# Reshaping a nanobody against a FeeM-domain protein

Our target was a protein containing the catalytic core domain of the N-acyl amino acid synthase FeeM. The site combined a helical surface with a neighbouring stretch of loop and strand.

The target sequence: MIPSFKESRRTPLNPFGGPPLELNSDFGELEGEALGLVERRYADRGLAVARERFSSRNEAGDVVCTARDGEKIVGTLTVRFDGADGLKADLLFAAELAEWRSTGVTLCEFGSLAVDKHSHDPRRVLAQVFHLGYLHAHRRARCERLIIEVNPRHVAFYRRWLGLLPYTTARHNPRVNAPAVLMSVDFATVREQIALWGGRPELLVSARSLYPLAWDEATEAAMLAKIA

The starting binder, a 124-residue nanobody: EVQVVESGGGLVQPGGSLRLSCAASGFTSDEVLFAIAWYRQAPGNQHERVAIITSRGVTYYRDSVKGRFTISRDNAKNTGYLQMNSLKSEDTAVYYCATVVRPRDLEPLTEEYWGQGTQVTVSS

Here is the predicted structure of the unmutated complex.
């Protein structure tokens, strides 16, 4: 009698991340499967903008970034460019945004970030979706400063893992009945961190950030050519 | 402690004018008035932004008030003004001034101080 093998080890675990992710981006509004992911992860995501509504008000200018593991969307991020319709952060932080605008700084807002916590490697999903958003915002569109609205309970996460800094105390958004903090970083700093750490997952602990899980230079160049 | 006091509200007929003032006081020598903003809230509605003036004097307006309202500031007095012309019934609201203040220490977070509001009523 030959005992059956357990099948749990037929697919070895990938110690550096798991199966390859398919990263895509499209102009338009957050909808469909990506919107469903955002709605499911709103309360528990480490990068959720607590005050954010789940629908975009400026469909023509937004870029929706997605990460797929097989057929399933496991990560999403919306990139919003500053313009005549402004940014979602203008609801609570219009004065701070106006001060930056008055100096000539170009702004870009990341929102609707969601990562499926059941994905194979949620931190890698986050790092790569963020890198794709950065390519659109800084490398393609030449925006200079990143804006994110963050629930106070997540400020430490964004500061620790992505190097964003808080610029305000918490303010209450009556439209969503939730507090928010304005966080920001210049994209030149993001570019430097990606260049230093990207594609070096073995350095995750020593870097004290998620940037080691971002793409290396060759992969970044290929992705940048794809979105051009 | 920074205090913000609005004044200049009142009852006015459609087409009339009012000038609101926003006096900010209580700054330490280490504090800088960053921006001045006017908000309004009508009964049953959420706050909405009306106008902003930055520290550099750049202004931004809600579309529904452009051409009718003018925001200005007097930095020597730490005072902002909202000149409201061609008033409509839709402009009836409590108007609030918010001042954004930056401490000059090494890790300055901007703070927002609100007045208690001044009533503007436009009715025939």
């Amino acid at each position: 009698m030959i005992p059956s093998f357990k099948e749990s080890r037929r697919t070895p675990l990938n110690p550096f991340g798991g199966p390859p992710l398919e990263l895509n981006s499209d102009f338009g509004e957050l909808e469909g499967e990506a919107l469903g992911l955002v709605e499911r992860r709103y309360a528990d995501r480490g990068l959720a903008v607590a005050r954010e509504r789940f629908s975009s008000r400026n469909e023509a200018g937004d870029v929706v970034c997605t990460a797929r593991d097989g057929e399933k969307i496991v990560g999403t991020l919306t990139v919003r460019f500053d313009g005549a319709d402004g940014l979602k952060a203008d609801l609570l932080f219009a004065a701070e945004l106006a001060e930056w605008r008055s100096t000539g700084v170009t702004l870009c807002e990341f929102g609707s970030l969601a990562v499926d916590k059941h994905s194979h490697d949620p931190r890698r999903v986050l790092a790569q979706v963020f890198h794709l958003g950065y390519l659109h915002a800084h490398r393609r569109a030449r925006c200079e400063r990143l804006i994110i609205e963050v629930n106070p309970r997540h400020v430490a996460f964004y500061r620790r893992w992505l190097g964003l800094l808080p610029y305000t105390t918490a303010r209450h958004n009556p439209r969503v009945n939730a507090p928010a903090v304005l966080m920001s970083v210049d994209f030149a700093t993001v570019r430097e961190q990606i260049a230093l750490w990207g594609g070096r997952p073995e350095l995750l602990v020593s870097a004290r950030s998620l940037y080691p899980l971002a793409w290396d230079e060759a992969t970044e160049a290929a992705m940048l050519a794809k979105i051009a | 402690e920074v205090q913000v006091v609005e004044s200049g509200g009142g009852l006015v007929q459609p087409g009339g004018s009012l000038r609101l003032s926003c006096a900010a006081s209580g700054f330490t020598s280490d504090e800088v008035l960053f921006a001045i903003a006017w908000y309004r809230q009508a009964p049953g509605n959420q706050h909405e932004r009306v106008a902003i003036i930055t520290s550099r004097g750049v202004t931004y307006y809600r579309d529904s008030v452009k051409g009718r309202f003018t925001i200005s500031r007097d930095n020597a007095k730490n005072t902002g003004y909202l000149q409201m012309n061609s008033l409509k019934s839709e402009d009836t609201a409590v108007y609030y001034c918010a001042t954004v203040v930056r401490p000059r220490d090494l890790e300055p977070l901007t703070e927002e101080y609100w007045g208690q509001g001044t009533q503007v009523t436009v009715s025939s």

Numbering runs sequentially along each chain, without an antibody scheme. Every structure and outcome here came from a computational prediction, not a laboratory measurement.

At the start, the binder's CDR2, helped by CDR1 and the framework, lay against the target's helical surface between D90 and T103. CDR3 touched that surface too, then ran along the target from P166 to R171. Each design was made from the best so far, which we'll call the parent.

## 1. T110S and E112T

The predicted outcome for T110S with E112T, compared with the parent, was a large loss. In CDR3, T110 had hydrogen-bonded to target E96 and the backbone of Y167, while E112 had formed a salt bridge with target R171. The mutant could not be placed reliably. Serine kept the hydroxyl but lacked the methyl group that may have oriented it, though we cannot separate the two mutations.

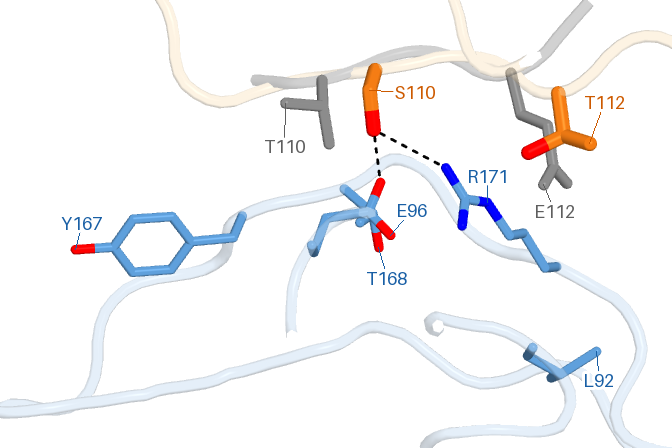
T110S and E112T near target E96, Y167 and R171, with old side chains gray, new ones orange and target residues blue. In every panel, a dashed line is a polar contact in that particular model; the text goes by what most predictions agree on, which may be fewer bonds.

## 2. T110S and E111P

When T110S and E111P were introduced, the modelled complex was far weaker, with no dependable binding geometry. Binder E111 had rested against target T169. Proline restricts the backbone and might have disturbed the hydrogen bonds next door at position 110. T110S had now featured in both losses, but never alone.

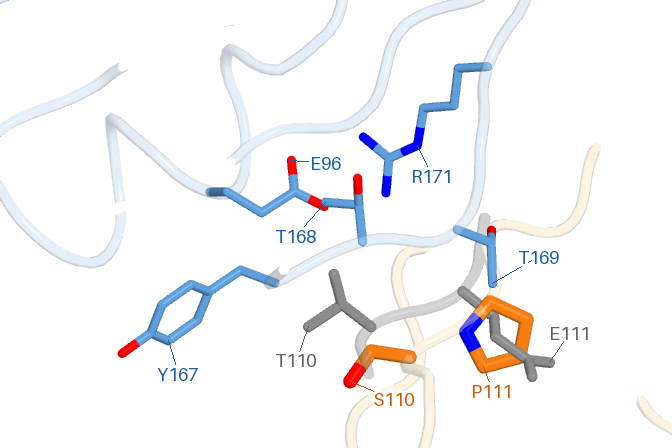
T110S and E111P laid onto the parent's pose, near target E96, Y167 and T169.

## 3. R56L

R56L gave what was predicted to be a much poorer binder than the parent. In CDR2, R56 had leaned on target T103; with leucine, the nanobody's placement became uncertain. This position may prefer a polar side chain, although that modest contact hardly explained so large a drop.

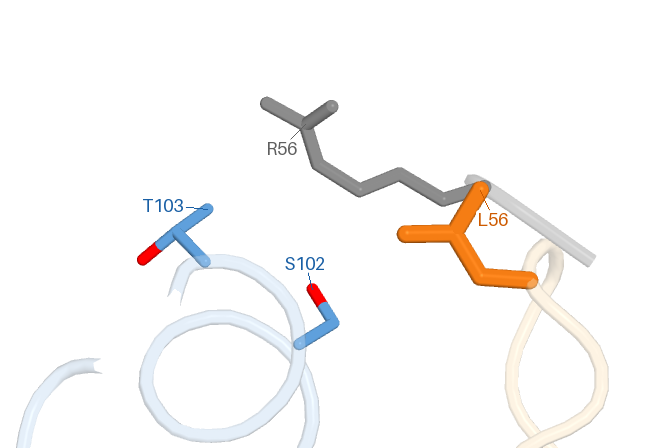
R56L beside target S102 and T103.

## 4. L109Y and E112Y

The L109Y, E112Y mutant was expected to bind far less avidly than the parent. Binder L109 had nestled against target P166 and Y167, and binder E112 against target R171. No trustworthy arrangement emerged for the tyrosines. Either bulky ring may have been hard to accommodate where CDR3 ran close to the target.

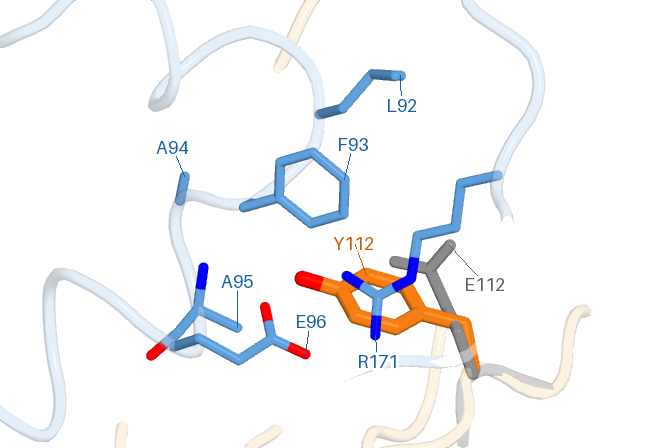
E112Y laid onto the parent's pose, near target L92, E96 and R171.

## 5. V100Q and L109T

The prediction placed V100Q with L109T far below the parent. These CDR3 residues had supplied nonpolar contacts, V100 with target A95 and L109 with target P166 and Y167. The mutant's contacts could not be read with confidence, but polar replacements plausibly suited those hydrophobic spots less well.

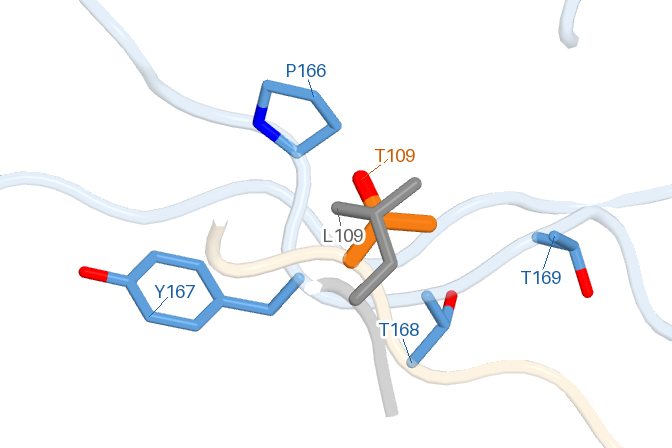
L109T beside target P166, Y167, T168 and T169.

## 6. E111D

With E111D present, the binder's hold was predicted to loosen sharply. Binder E111 had lain against target T169, and the aspartate version had no well-defined position on the target. The charge was unchanged, so the shorter reach or different backbone preferences of aspartate may have mattered in this parent's loop.

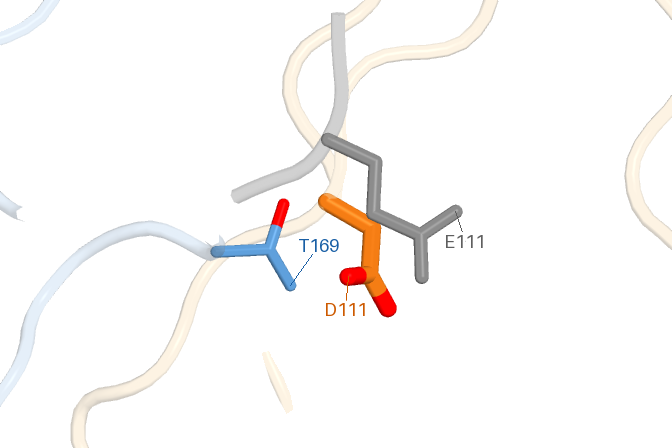
E111D beside target T169.

## 7. V58H, L109V and T110Q

For V58H, L109V and T110Q together, the computed result was a heavy loss. Binder V58 had touched target S102, while L109 and T110 had held CDR3 against target Y167. The model found no convincing fit. A shorter side chain at 109, the missing hydroxyl at 110 or a larger ring at 58 could each have contributed. The starting design remained the parent.

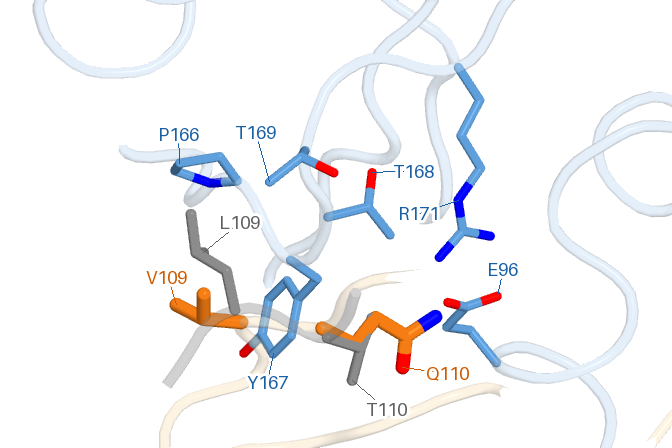
T110Q and L109V laid onto the parent's pose, near target E96, P166 and Y167.

## 8. T59A

When T59A was introduced, the predicted complex was tighter, and this design became the parent. Neither threonine nor alanine at this CDR2 position touched the target consistently, so direct contacts did not explain the gain. Perhaps alanine helped seat its binder neighbours, V58 and Y60, which did meet the target.

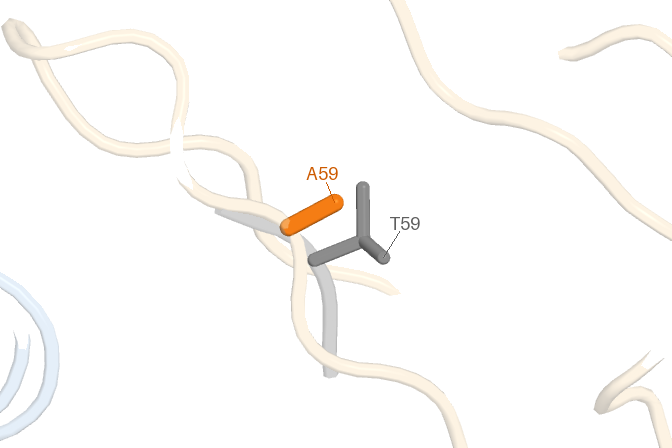
T59A, with no target residue close enough to be drawn.

## 9. R56K, V58I and E112S

R56K, V58I and E112S made a far poorer binder than the parent, according to the prediction. In that parent, R56 only grazed target S102 and T103, V58 sat against target S102, and E112 touched target R171, now without a salt bridge. The mutant's docking was unresolved. Extra bulk at 58 or lost reach at 112 might have hurt, but no mutation could be singled out.

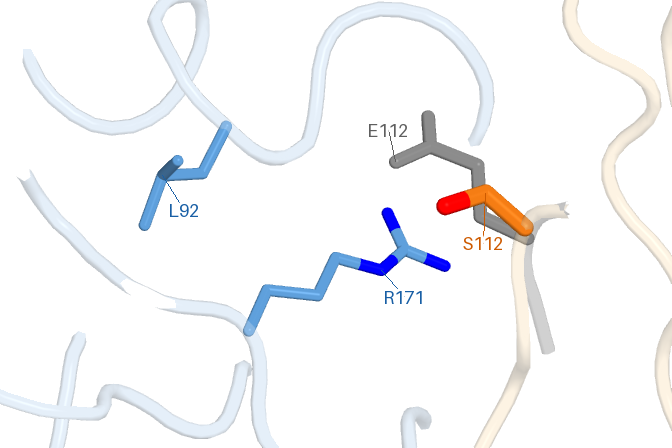
E112S laid onto the parent's pose, near target L92 and R171.

## 10. E112Q

The E112Q mutant was expected to bind more avidly than the parent, and it was carried forward. Glutamine lay against target R171 as glutamate had, and binder T110 gained a hydrogen bond to that arginine. So a negative charge at 112 appeared unnecessary. A neutral side chain of the same length may have preserved the packing while leaving the arginine freer to meet T110.

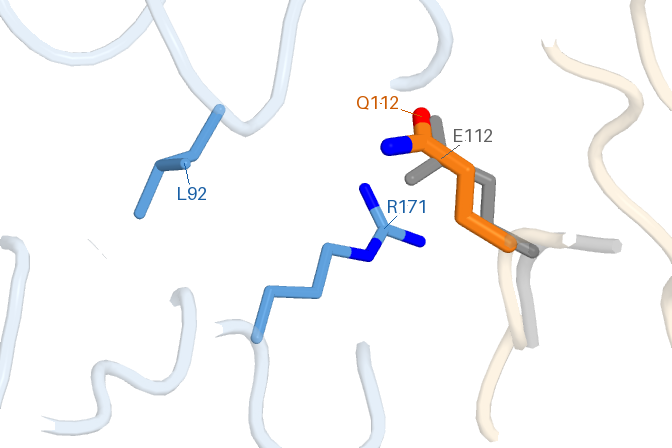
E112Q near target L92 and R171.

## 11. T54Q and R56N

Modelling put T54Q with R56N far below the parent. Binder T54 had fitted against target A98 and E99, whereas R56 had only brushed target E99 and S102. No reliable complex emerged. Glutamine may have been too long for a position so near the helix, but replacing R56 alone had already proved costly, so either mutation could have been responsible.

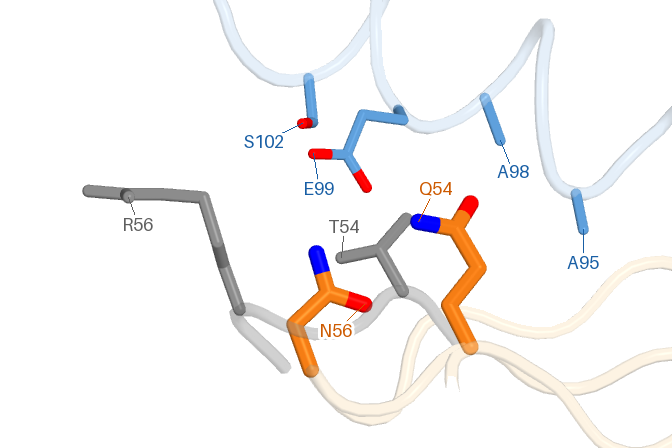
T54Q and R56N near target A95, A98, E99 and S102.

## 12. P108G and E111D

With P108G and E111D present, the binder's modelled hold tightened, giving us a new parent. Binder position 108 skimmed target Y167 before and after. E111 had made only glancing contact with target T169 and R171, but D111 settled against T169 and hydrogen-bonded to it. Binder L109 also gained contact with T169.

Remember that E111D alone had been a large loss. Glycine may have given the loop the freedom to use the shorter side chain. However, this parent also carried T59A and E112Q, so we cannot credit the reversal to P108G alone.

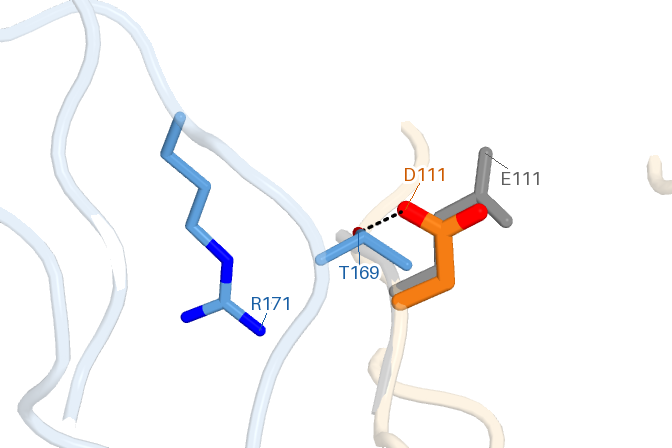
E111D near target T169 and R171.

## 13. S29D, P103Y and L106P

The predicted outcome for S29D, P103Y and L106P was a gain over the parent, and all three were kept. Neither position 29 in CDR1 nor 103 and 106 in CDR3 had lasting contact with the target, before or after, and binder L109 lost its contact with target T169. The contacts left the gain unexplained; a change in loop shape or stiffness was one possibility.

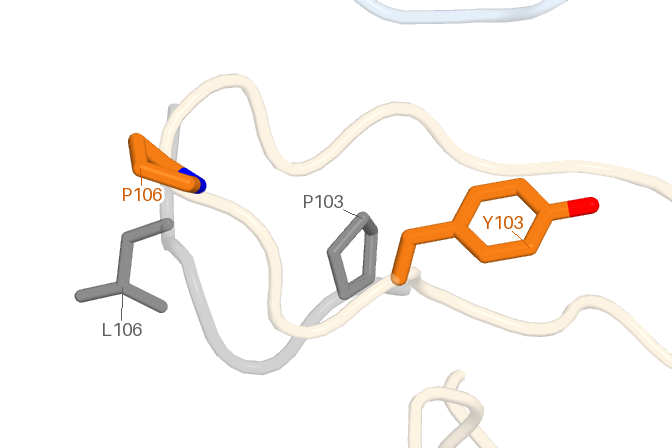
P103Y and L106P, with no target residue near enough to be drawn.

## 14. D105S

When D105S was introduced, the computed complex was about as tight as before, so the parent stayed. Neither residue at this CDR3 position engaged the target steadily, which suggested that its negative charge contributed little.

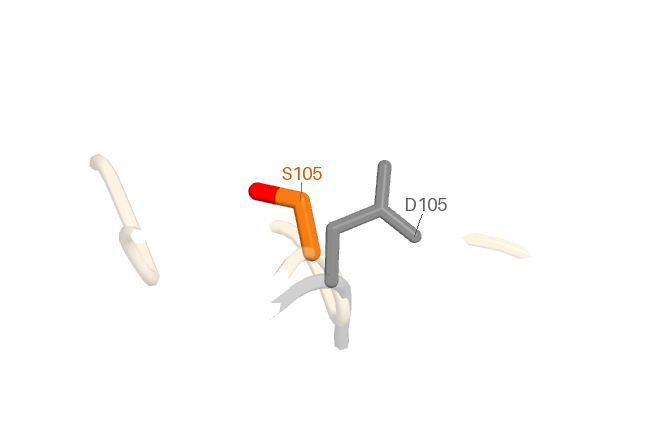
D105S, with no target residue within drawing range.

## 15. R104K

R104K gave a binder predicted to be on par with the parent, and it was not kept. This CDR3 mutation preserved the positive charge, and neither side chain made persistent contact with the target, so there was probably little to disturb.

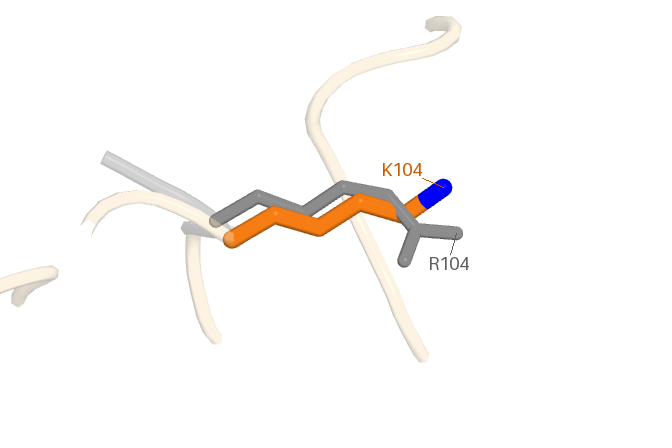
R104K, with no target residue close enough to appear.

## What this target wanted

The best binder was design 13, predicted to be far better than the start. It carried S29D, T59A, P103Y, L106P, P108G, E111D and E112Q, and its interface was modelled with confidence.

Its sequence: EVQVVESGGGLVQPGGSLRLSCAASGFTDDEVLFAIAWYRQAPGNQHERVAIITSRGVAYYRDSVKGRFTISRDNAKNTGYLQMNSLKSEDTAVYYCATVVRYRDPEGLTDQYWGQGTQVTVSS

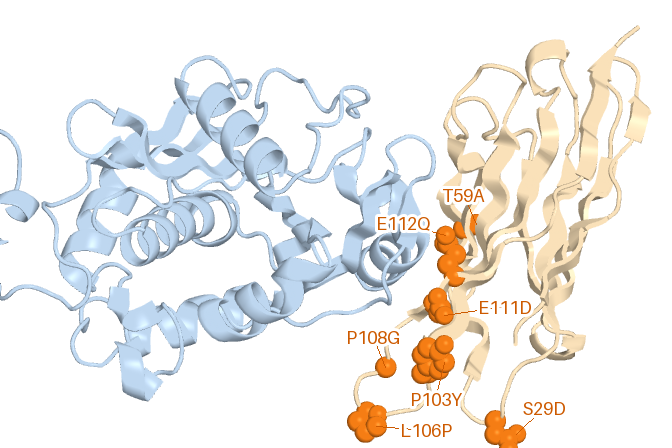
The whole final complex, with the target pale blue, the binder pale orange and side chains that differ from the start as orange spheres.

So what did the predictions favor? On the helical surface, they favored nonpolar packing over the target's A94, A95 and A98, supplied by binder I52, T54, Y60 and V100. Binder F34 covered target E96 and E99, and V58 met target S102. Hydrogen bonds surrounded this patch, from binder S55 to target E99, and from binder R49 and Y60 to the target backbone at D90 and S102, respectively.

Along the loop and strand, they favored a closely fitted CDR3. Binder T110 was central, pairing backbone to backbone with target Y167 and T169 and hydrogen-bonding to target E96 and R171. Around it, the preferred residues were a hydrophobic leucine at 109, a neutral glutamine at 112, and an aspartate at 111, which succeeded only in a background that included G108.

The predictions argued against replacing binder R56, despite its light contact, and against combinations that altered T54, V58, V100, L109 or T110, though none of those positions was tested alone. They favored keeping that core, tuning the residues beside it, and judging each mutation in the loop that would carry it.